# Mutations in a minibinder against an ANTAR domain-containing protein

Target, an ANTAR domain-containing protein from Actinomycetes: MAGQLQLALNSRIIIEQAKGILAERLRITPDEAFVTLRRYARDHNHPLTGLAGDVIHGTARITGDG

Starting binder: SNEEIYEEIEELLKEAYRIAKELARETGDEKELEILQTFLILIEDDEFEIGYRVMREIAEEIKDEEVKERLEEILERVAELLEELSQ

In silico complex, binder last:
Amino acid sequence: MAGQLQLALNSRIIIEQAKGILAERLRITPDEAFVTLRRYARDHNHPLTGLAGDVIHGTARITGDG
Amino acid sequence: SNEEIYEEIEELLKEAYRIAKELARETGDEKELEILQTFLILIEDDEFEIGYRVMREIAEEIKDEEVKERLEEILERVAELLEELSQ
């Protein structure tokens, strides 16, 4: 249980940072950025926290153009 | 589709959350309410495998057999869906 709590908190921090970056790049709200991140992660069967980390480090490019 | 599978998992785990939270509130189980806060963070962040394990541990400790059975039914379906994603 304690390890799972630490994982949950770490994941939340990473996702919040990625939301901010994506929201600014796409000119959308942080809530819309989360939906975008989650949809992309789910569509590609990619862990959301991993995708968020890729956004933070500039190794993922999520386009809003469709 | 993967999106539909993820949505079903999310809805099932949120239902499990509502059931467990109501019981914990009715019985004054503050420790369980803290664990459920962690569970909700996991679900909001799509950590469904970890969330599944946390809720399974919650259900194991529940003494109300009717509630326990409902949670176990939900978790069985979640396990099936998680298995489908891993293929």

All structures and effects described here come from computational predictions of the binding interface, not from measurements.

## Glu10Lys/Asp45Glu

What is the expected affinity change for the binder variant Glu10Lys/Asp45Glu?

Prediction: A large decrease, with no reliable binding pose. In the starting design, the running best for now, Glu10 in helix 1 forms salt bridges with target Arg38 and Arg42. Asp45 in helix 2 pairs with target Arg12 and rests against Ile15. Lysine probably repels the arginines, while the longer glutamate may fit poorly.

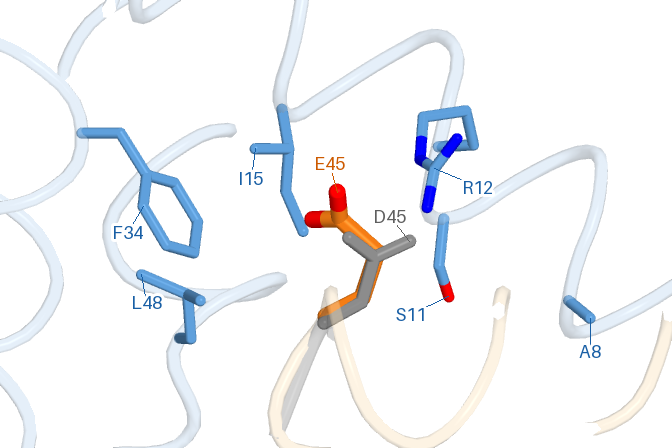
Asp45Glu overlaid on the earlier pose near Arg12 and Ile15, with the old side chain gray, the new one orange and target residues blue. Each close-up shows one of several predicted models, with close polar atoms joined by dashes; the text goes by what most predictions agree on, which may be fewer bonds.

## Tyr6Glu/Ile35Phe

Does Tyr6Glu/Ile35Phe leave the binder's affinity intact?

Prediction: No, it drops sharply, and no dependable complex emerges. Tyr6 in helix 1 lies against target Arg42 and hydrogen-bonds to Asn45, while Ile35 in helix 2 touches target Met1. Glutamate could pair with arginine but lacks a broad ring to support it, and phenylalanine may crowd Met1.

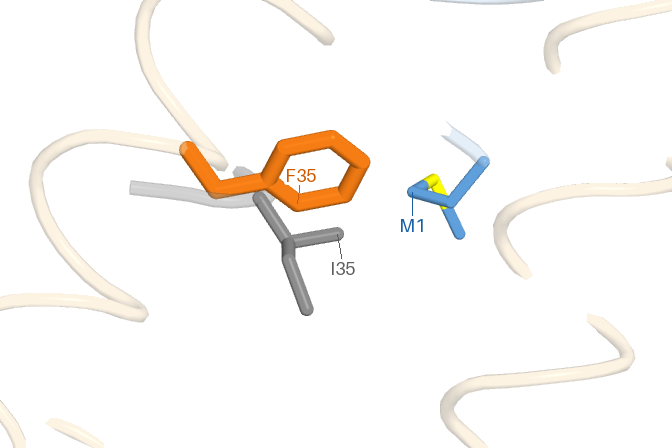
Ile35Phe overlaid on the earlier pose beside target Met1.

## Tyr6Asp/Ile35Pro

Is Tyr6Asp/Ile35Pro expected to keep, gain or lose binding?

Prediction: Likely to lose much of it, with the pose left uncertain. Aspartate seems too short to replace the tyrosine's contacts with target Arg42 and Asn45. Proline lacks a backbone NH and may also distort helix 2 near target Met1.

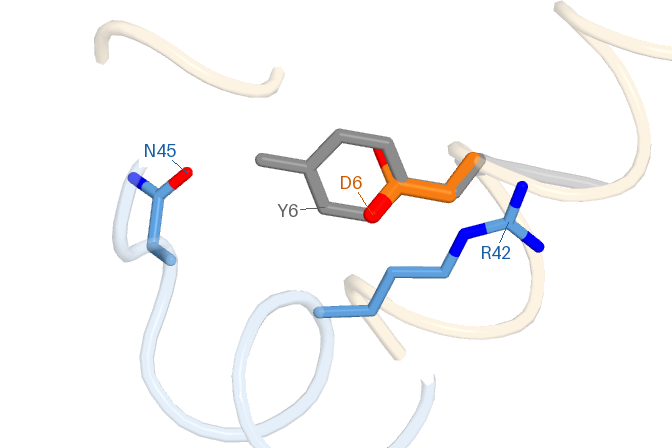
Tyr6Asp overlaid on the earlier pose near target Arg42 and Asn45.

## Tyr6Asp/Glu7Leu

How is affinity expected to change with Tyr6Asp/Glu7Leu?

Prediction: It falls steeply, and the binder finds no convincing placement. Glu7 in helix 1 only grazes target Arg42, so losing the Tyr6 ring is the likelier cause, although leucine also removes a negative charge near that arginine.

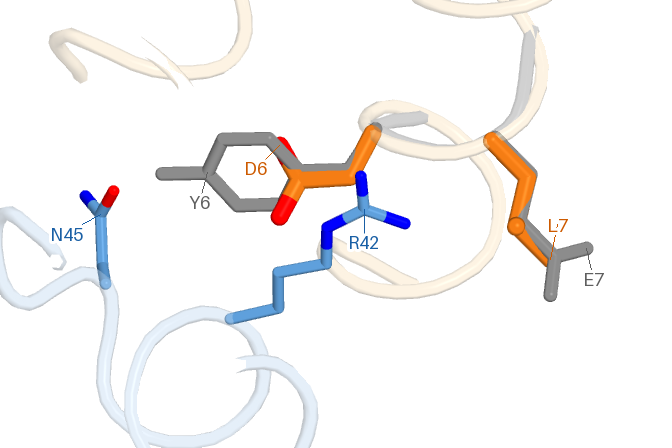
Tyr6Asp/Glu7Leu overlaid on the earlier pose near target Arg42 and Asn45.

## Tyr6Thr/Asp45Glu

Does predicted affinity survive Tyr6Thr/Asp45Glu?

Prediction: No, it drops greatly, without a trustworthy pose. Threonine keeps a hydroxyl but probably cannot reach target Asn45 or cover Arg42. Glutamate keeps the charge facing target Arg12 but extends it farther. Either mutation could be responsible.

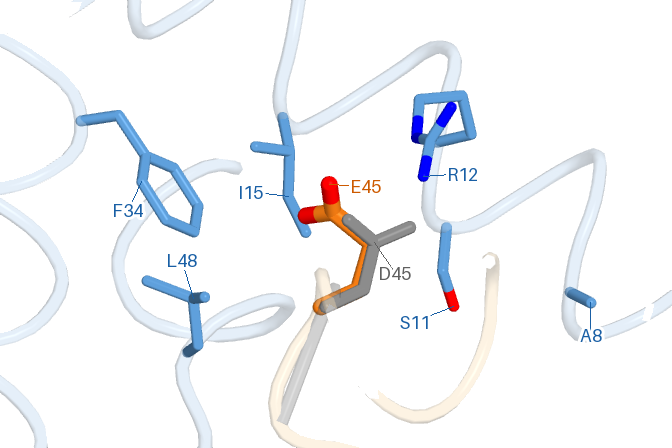
Asp45Glu overlaid on the earlier pose near target Arg12 and Ile15.

## Glu3Gln/Tyr6Glu

Should Glu3Gln/Tyr6Glu keep, gain or lose binding?

Prediction: A heavy loss is likely, and the binding mode is unresolved. Glu3 in helix 1 forms a salt bridge with target Arg42 but also sits near the like-charged Asp43. Glutamine would remove both attraction and repulsion. With Tyr6 also gone, Arg42 presumably loses too much support.

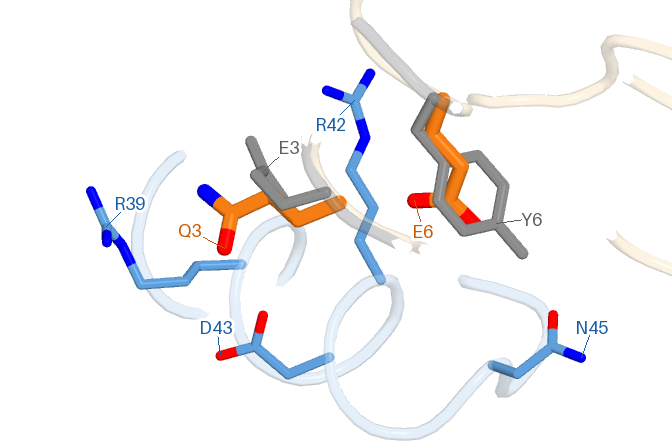
Glu3Gln/Tyr6Glu overlaid on the earlier pose near target Arg42, Asp43 and Asn45.

## Ile35Ser/Arg53Ser

What affinity change is expected for Ile35Ser/Arg53Ser?

Prediction: An increase, and this design becomes the running best, carrying both serines forward. Ser35 still touches target Met1, so a large hydrophobic side chain seems unnecessary there. Position 53 in helix 3 has no lasting target contact before or after. Binder Thr38 picks up packing with target Gln4, while binder Ile50 loses it.

Removing a positive charge may suit this arginine-rich site, but the contacts do not clearly explain the gain, and neither mutation can take sole credit.

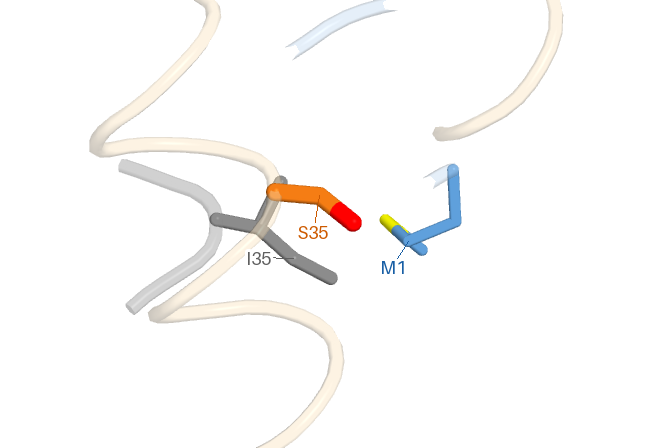
Ile35Ser beside target Met1.

## Tyr6Leu/Ser35Glu

Does Tyr6Leu/Ser35Glu preserve the affinity of the running best?

Prediction: No, affinity falls a long way, and no credible pose remains. Leucine offers target Arg42 a nonpolar surface but has neither a flat ring nor a hydroxyl for Asn45. Glutamate adds a charge beside target Met1, which may also be unfavorable.

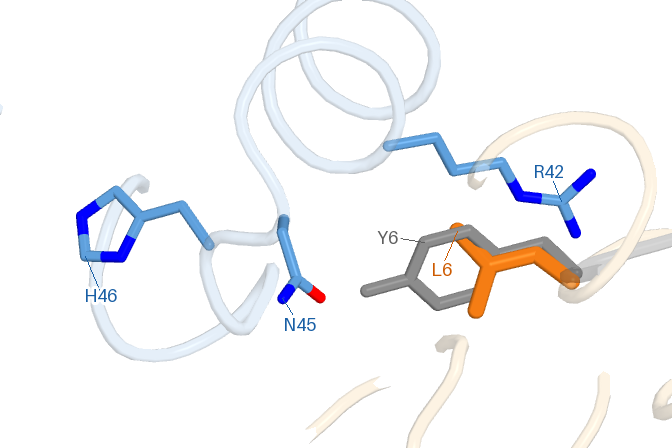
Tyr6Leu overlaid on the earlier pose near target Arg42, Asn45 and His46.

## Glu10Asp/Glu47Val

Is Glu10Asp/Glu47Val likely to keep, gain or lose binding?

Prediction: Likely to lose a great deal. The shorter Asp10 keeps the salt bridge to target Arg42 but not the one to Arg38. In the loop after helix 2, Glu47 hydrogen-bonds to target Thr49, whereas valine merely brushes Thr49 and Ser11. Binder Tyr6 and Leu85 gain packing against target Asn45, which apparently cannot offset the lost polar contacts.

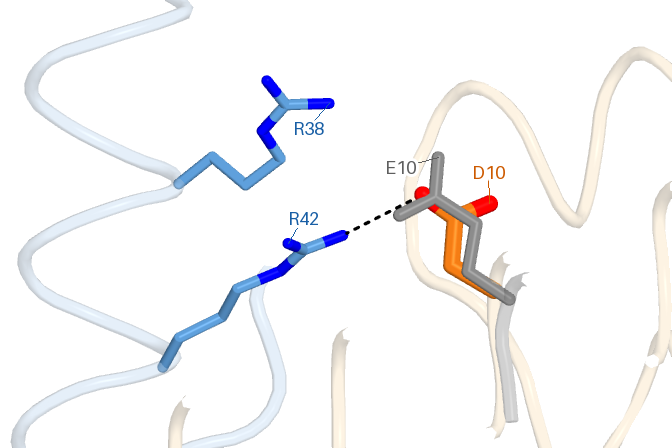
Glu10Asp near target Arg38 and Arg42.

## Glu7Gln/Leu85Tyr

What is the expected effect of Glu7Gln/Leu85Tyr on affinity?

Prediction: A large decrease, with an unreliable pose. Glu7 hardly contacts target Arg42, and Leu85 in helix 4 makes a backbone hydrogen bond with target Asn45. Tyrosine could in principle keep that bond, so the old contacts offer no direct explanation. Its bulk may disturb the local packing.

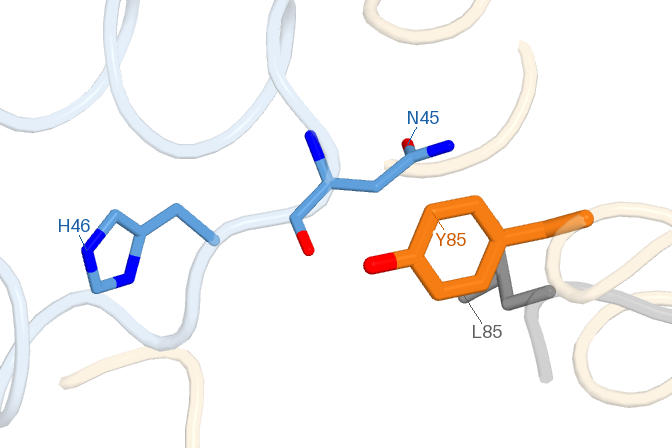
Leu85Tyr near target Asn45 and His46.

## Glu3Gln/Ile43Val

Does Glu3Gln/Ile43Val leave predicted affinity intact?

Prediction: No, it drops substantially, and the complex cannot be placed with confidence. Glutamine gives up the salt bridge to target Arg42, this time with Tyr6 present, which suggests that the bridge outweighs repulsion from Asp43. However, binder Ile43 in helix 2 has no persistent target contact, and shortening it could weaken the binder's own packing.

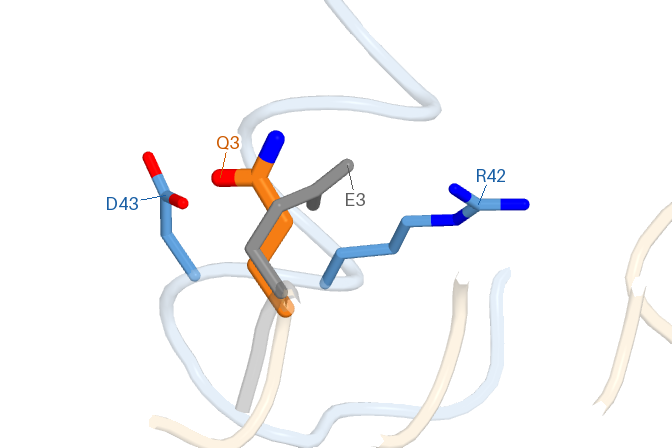
Glu3Gln overlaid on the earlier pose near target Arg42 and Asp43.

## Ile41Met/Ile50Leu

Would Ile41Met/Ile50Leu be expected to keep, gain or lose binding?

Prediction: Likely to gain, and this design becomes the running best. In helix 2, Ile41 rests on target Ala8. Methionine keeps that contact, reaches Leu9 and adds a backbone hydrogen bond with Arg12. In helix 3, Ile50 has no steady partner, whereas leucine meets target Leu7.

The long, flexible methionine and the differently branched leucine appear to fit the target helix's nonpolar surface better. Both are carried forward, though their separate contributions are unknown.

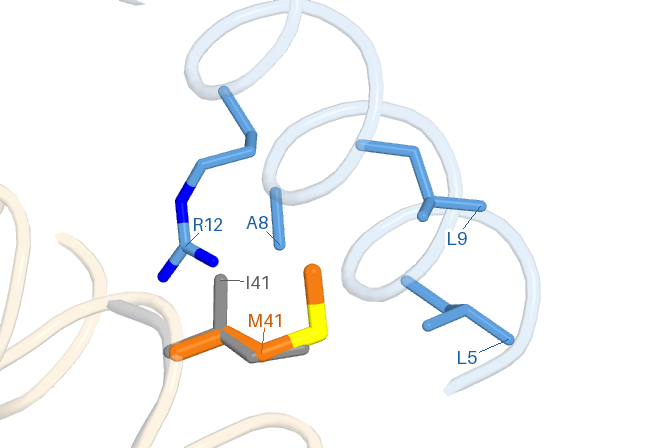
Ile41Met near target Leu5, Ala8, Leu9 and Arg12.

## Asp45Asn/Glu57Thr

What change in affinity is expected from Asp45Asn/Glu57Thr?

Prediction: A large decrease. Neutral Asn45 in the binder still touches target Ile15 but loses aspartate's salt bridge and packing with Arg12. Binder Met41 and Glu44 also lose their bonds to Arg12, suggesting that Asp45 holds this arginine in place. In helix 3, Glu57 lies against target Met1 and hydrogen-bonds to Gln4, and the shorter threonine does neither.

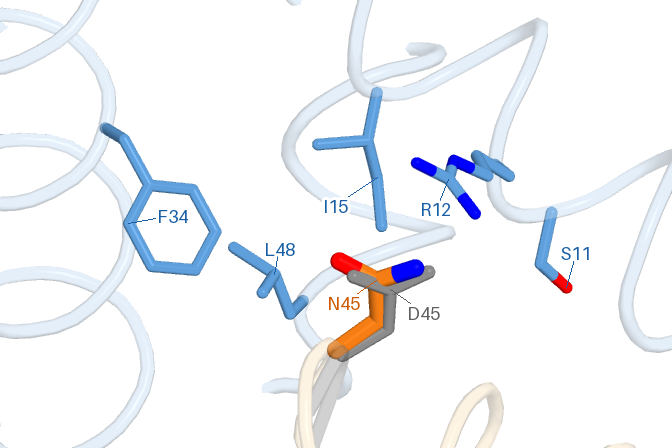
Asp45Asn near target Arg12 and Ile15.

## Asn2Val/Met41Leu

Does the binder retain its affinity with Asn2Val/Met41Leu?

Prediction: No, affinity drops. Leu41 keeps the contact with target Ala8 and the backbone bond with Arg12 but no longer reaches Leu9, and binder Asp45 stops packing against Arg12. At the start of helix 1, Val2 settles against target Asn45, which Asn2 only skims. That gain probably fails to compensate for the shorter reach at position 41.

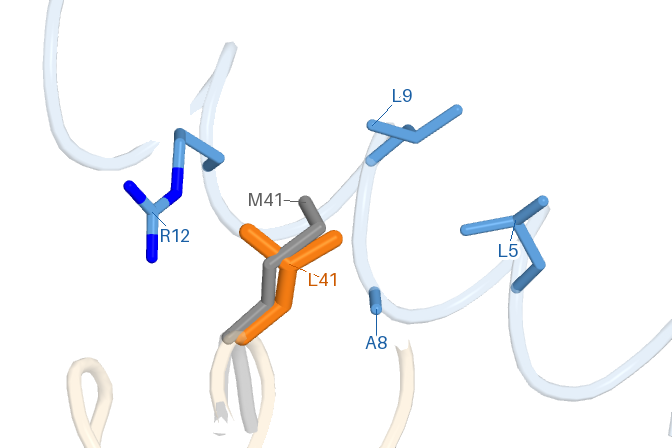
Met41Leu near target Leu5, Ala8, Leu9 and Arg12.

## Met41Leu/Asp45Asn

Is Met41Leu/Asp45Asn predicted to keep, gain or lose binding?

Prediction: Likely to lose it by a wide margin. Leu41 now leans on target Arg12, giving up Ala8, Leu9 and the backbone bond. Binder Asn45 keeps only the contact with target Ile15. The loss exceeds that of the previous design, which also has Leu41, pointing again to the charge of Asp45.

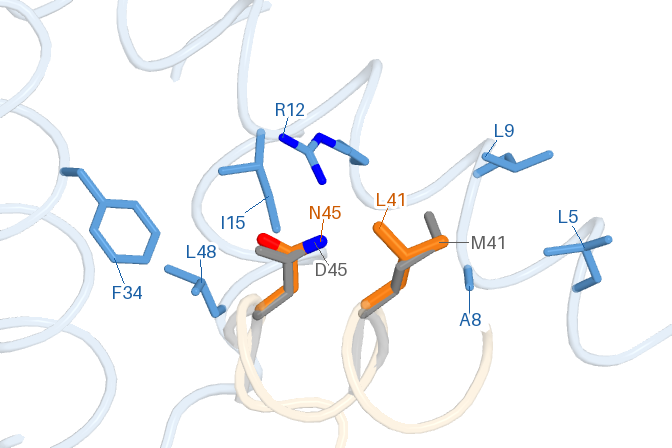
Met41Leu/Asp45Asn near target Ala8, Leu9, Arg12 and Ile15.

## Glu10Gln/Asp45Trp

How should Glu10Gln/Asp45Trp affect affinity?

Prediction: A steep decrease, with no well-defined pose. The mutations remove the acids that pair with target Arg42 and Arg12, respectively. Tryptophan may also be too bulky for the space beside target Ile15.

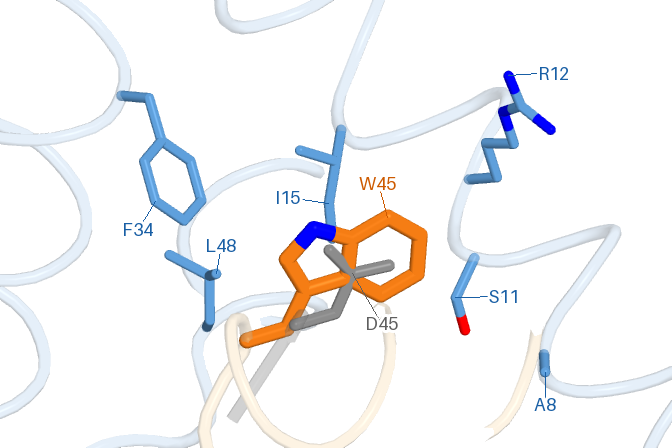
Asp45Trp near target Arg12, Ile15 and Phe34.

## Glu10His/Leu85Tyr

Does Glu10His/Leu85Tyr leave the binder's affinity intact?

Prediction: No, it falls sharply, and the pose is doubtful. Histidine cannot supply glutamate's negative charge to target Arg42. Tyr85 may again disturb the backbone bond with target Asn45, although it is never tested alone.

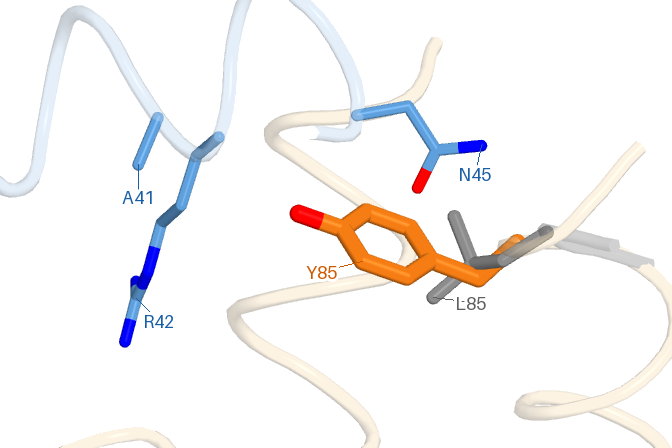
Leu85Tyr overlaid on the earlier pose near target Ala41, Arg42 and Asn45.

## The final design

The best design overall is Ile35Ser/Ile41Met/Ile50Leu/Arg53Ser. It is predicted to bind far better than the starting binder, and its modelled interface is confident.

Final sequence: SNEEIYEEIEELLKEAYRIAKELARETGDEKELESLQTFLMLIEDDEFELGYSVMREIAEEIKDEEVKERLEEILERVAELLEELSQ

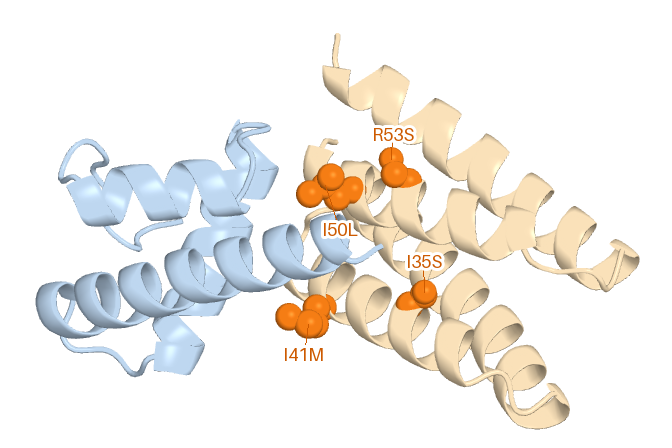
The final complex, with the target pale blue, the binder pale orange and the side chains that differ from the start as orange spheres.

## What this target wants from a binder

The predictions favor acids around the target's arginines: binder Glu3, Glu10 and Asp46 at Arg42, and Glu44 and Asp45 at Arg12. Length seems to matter as well as charge, with glutamate preferred at position 10 and aspartate at 45. They also favor Tyr6, whose ring and hydroxyl suit target Arg42 and Asn45.

Along the target's first helix, the preferred binder offers nonpolar side chains with the right reach: Met41 for Ala8 and Leu9, and Leu50 for Leu7. Thr38, Leu42 and Val54 complete this surface, and a small serine suffices at 35. Hydrogen bonds from binder Glu47 to target Ser11 and Thr49, Glu57 to Gln4, and Leu85 to Asn45 appear worth keeping.

The predictions argue against neutralizing or reversing the arginine-facing acids, giving Tyr6 a nonaromatic replacement, shortening Met41, or placing bulky rings at binder positions 45 and 85. Because every design changes a pair of residues, each preference is an inference, best supported where different pairings agree, as at Tyr6, Glu10 and Asp45.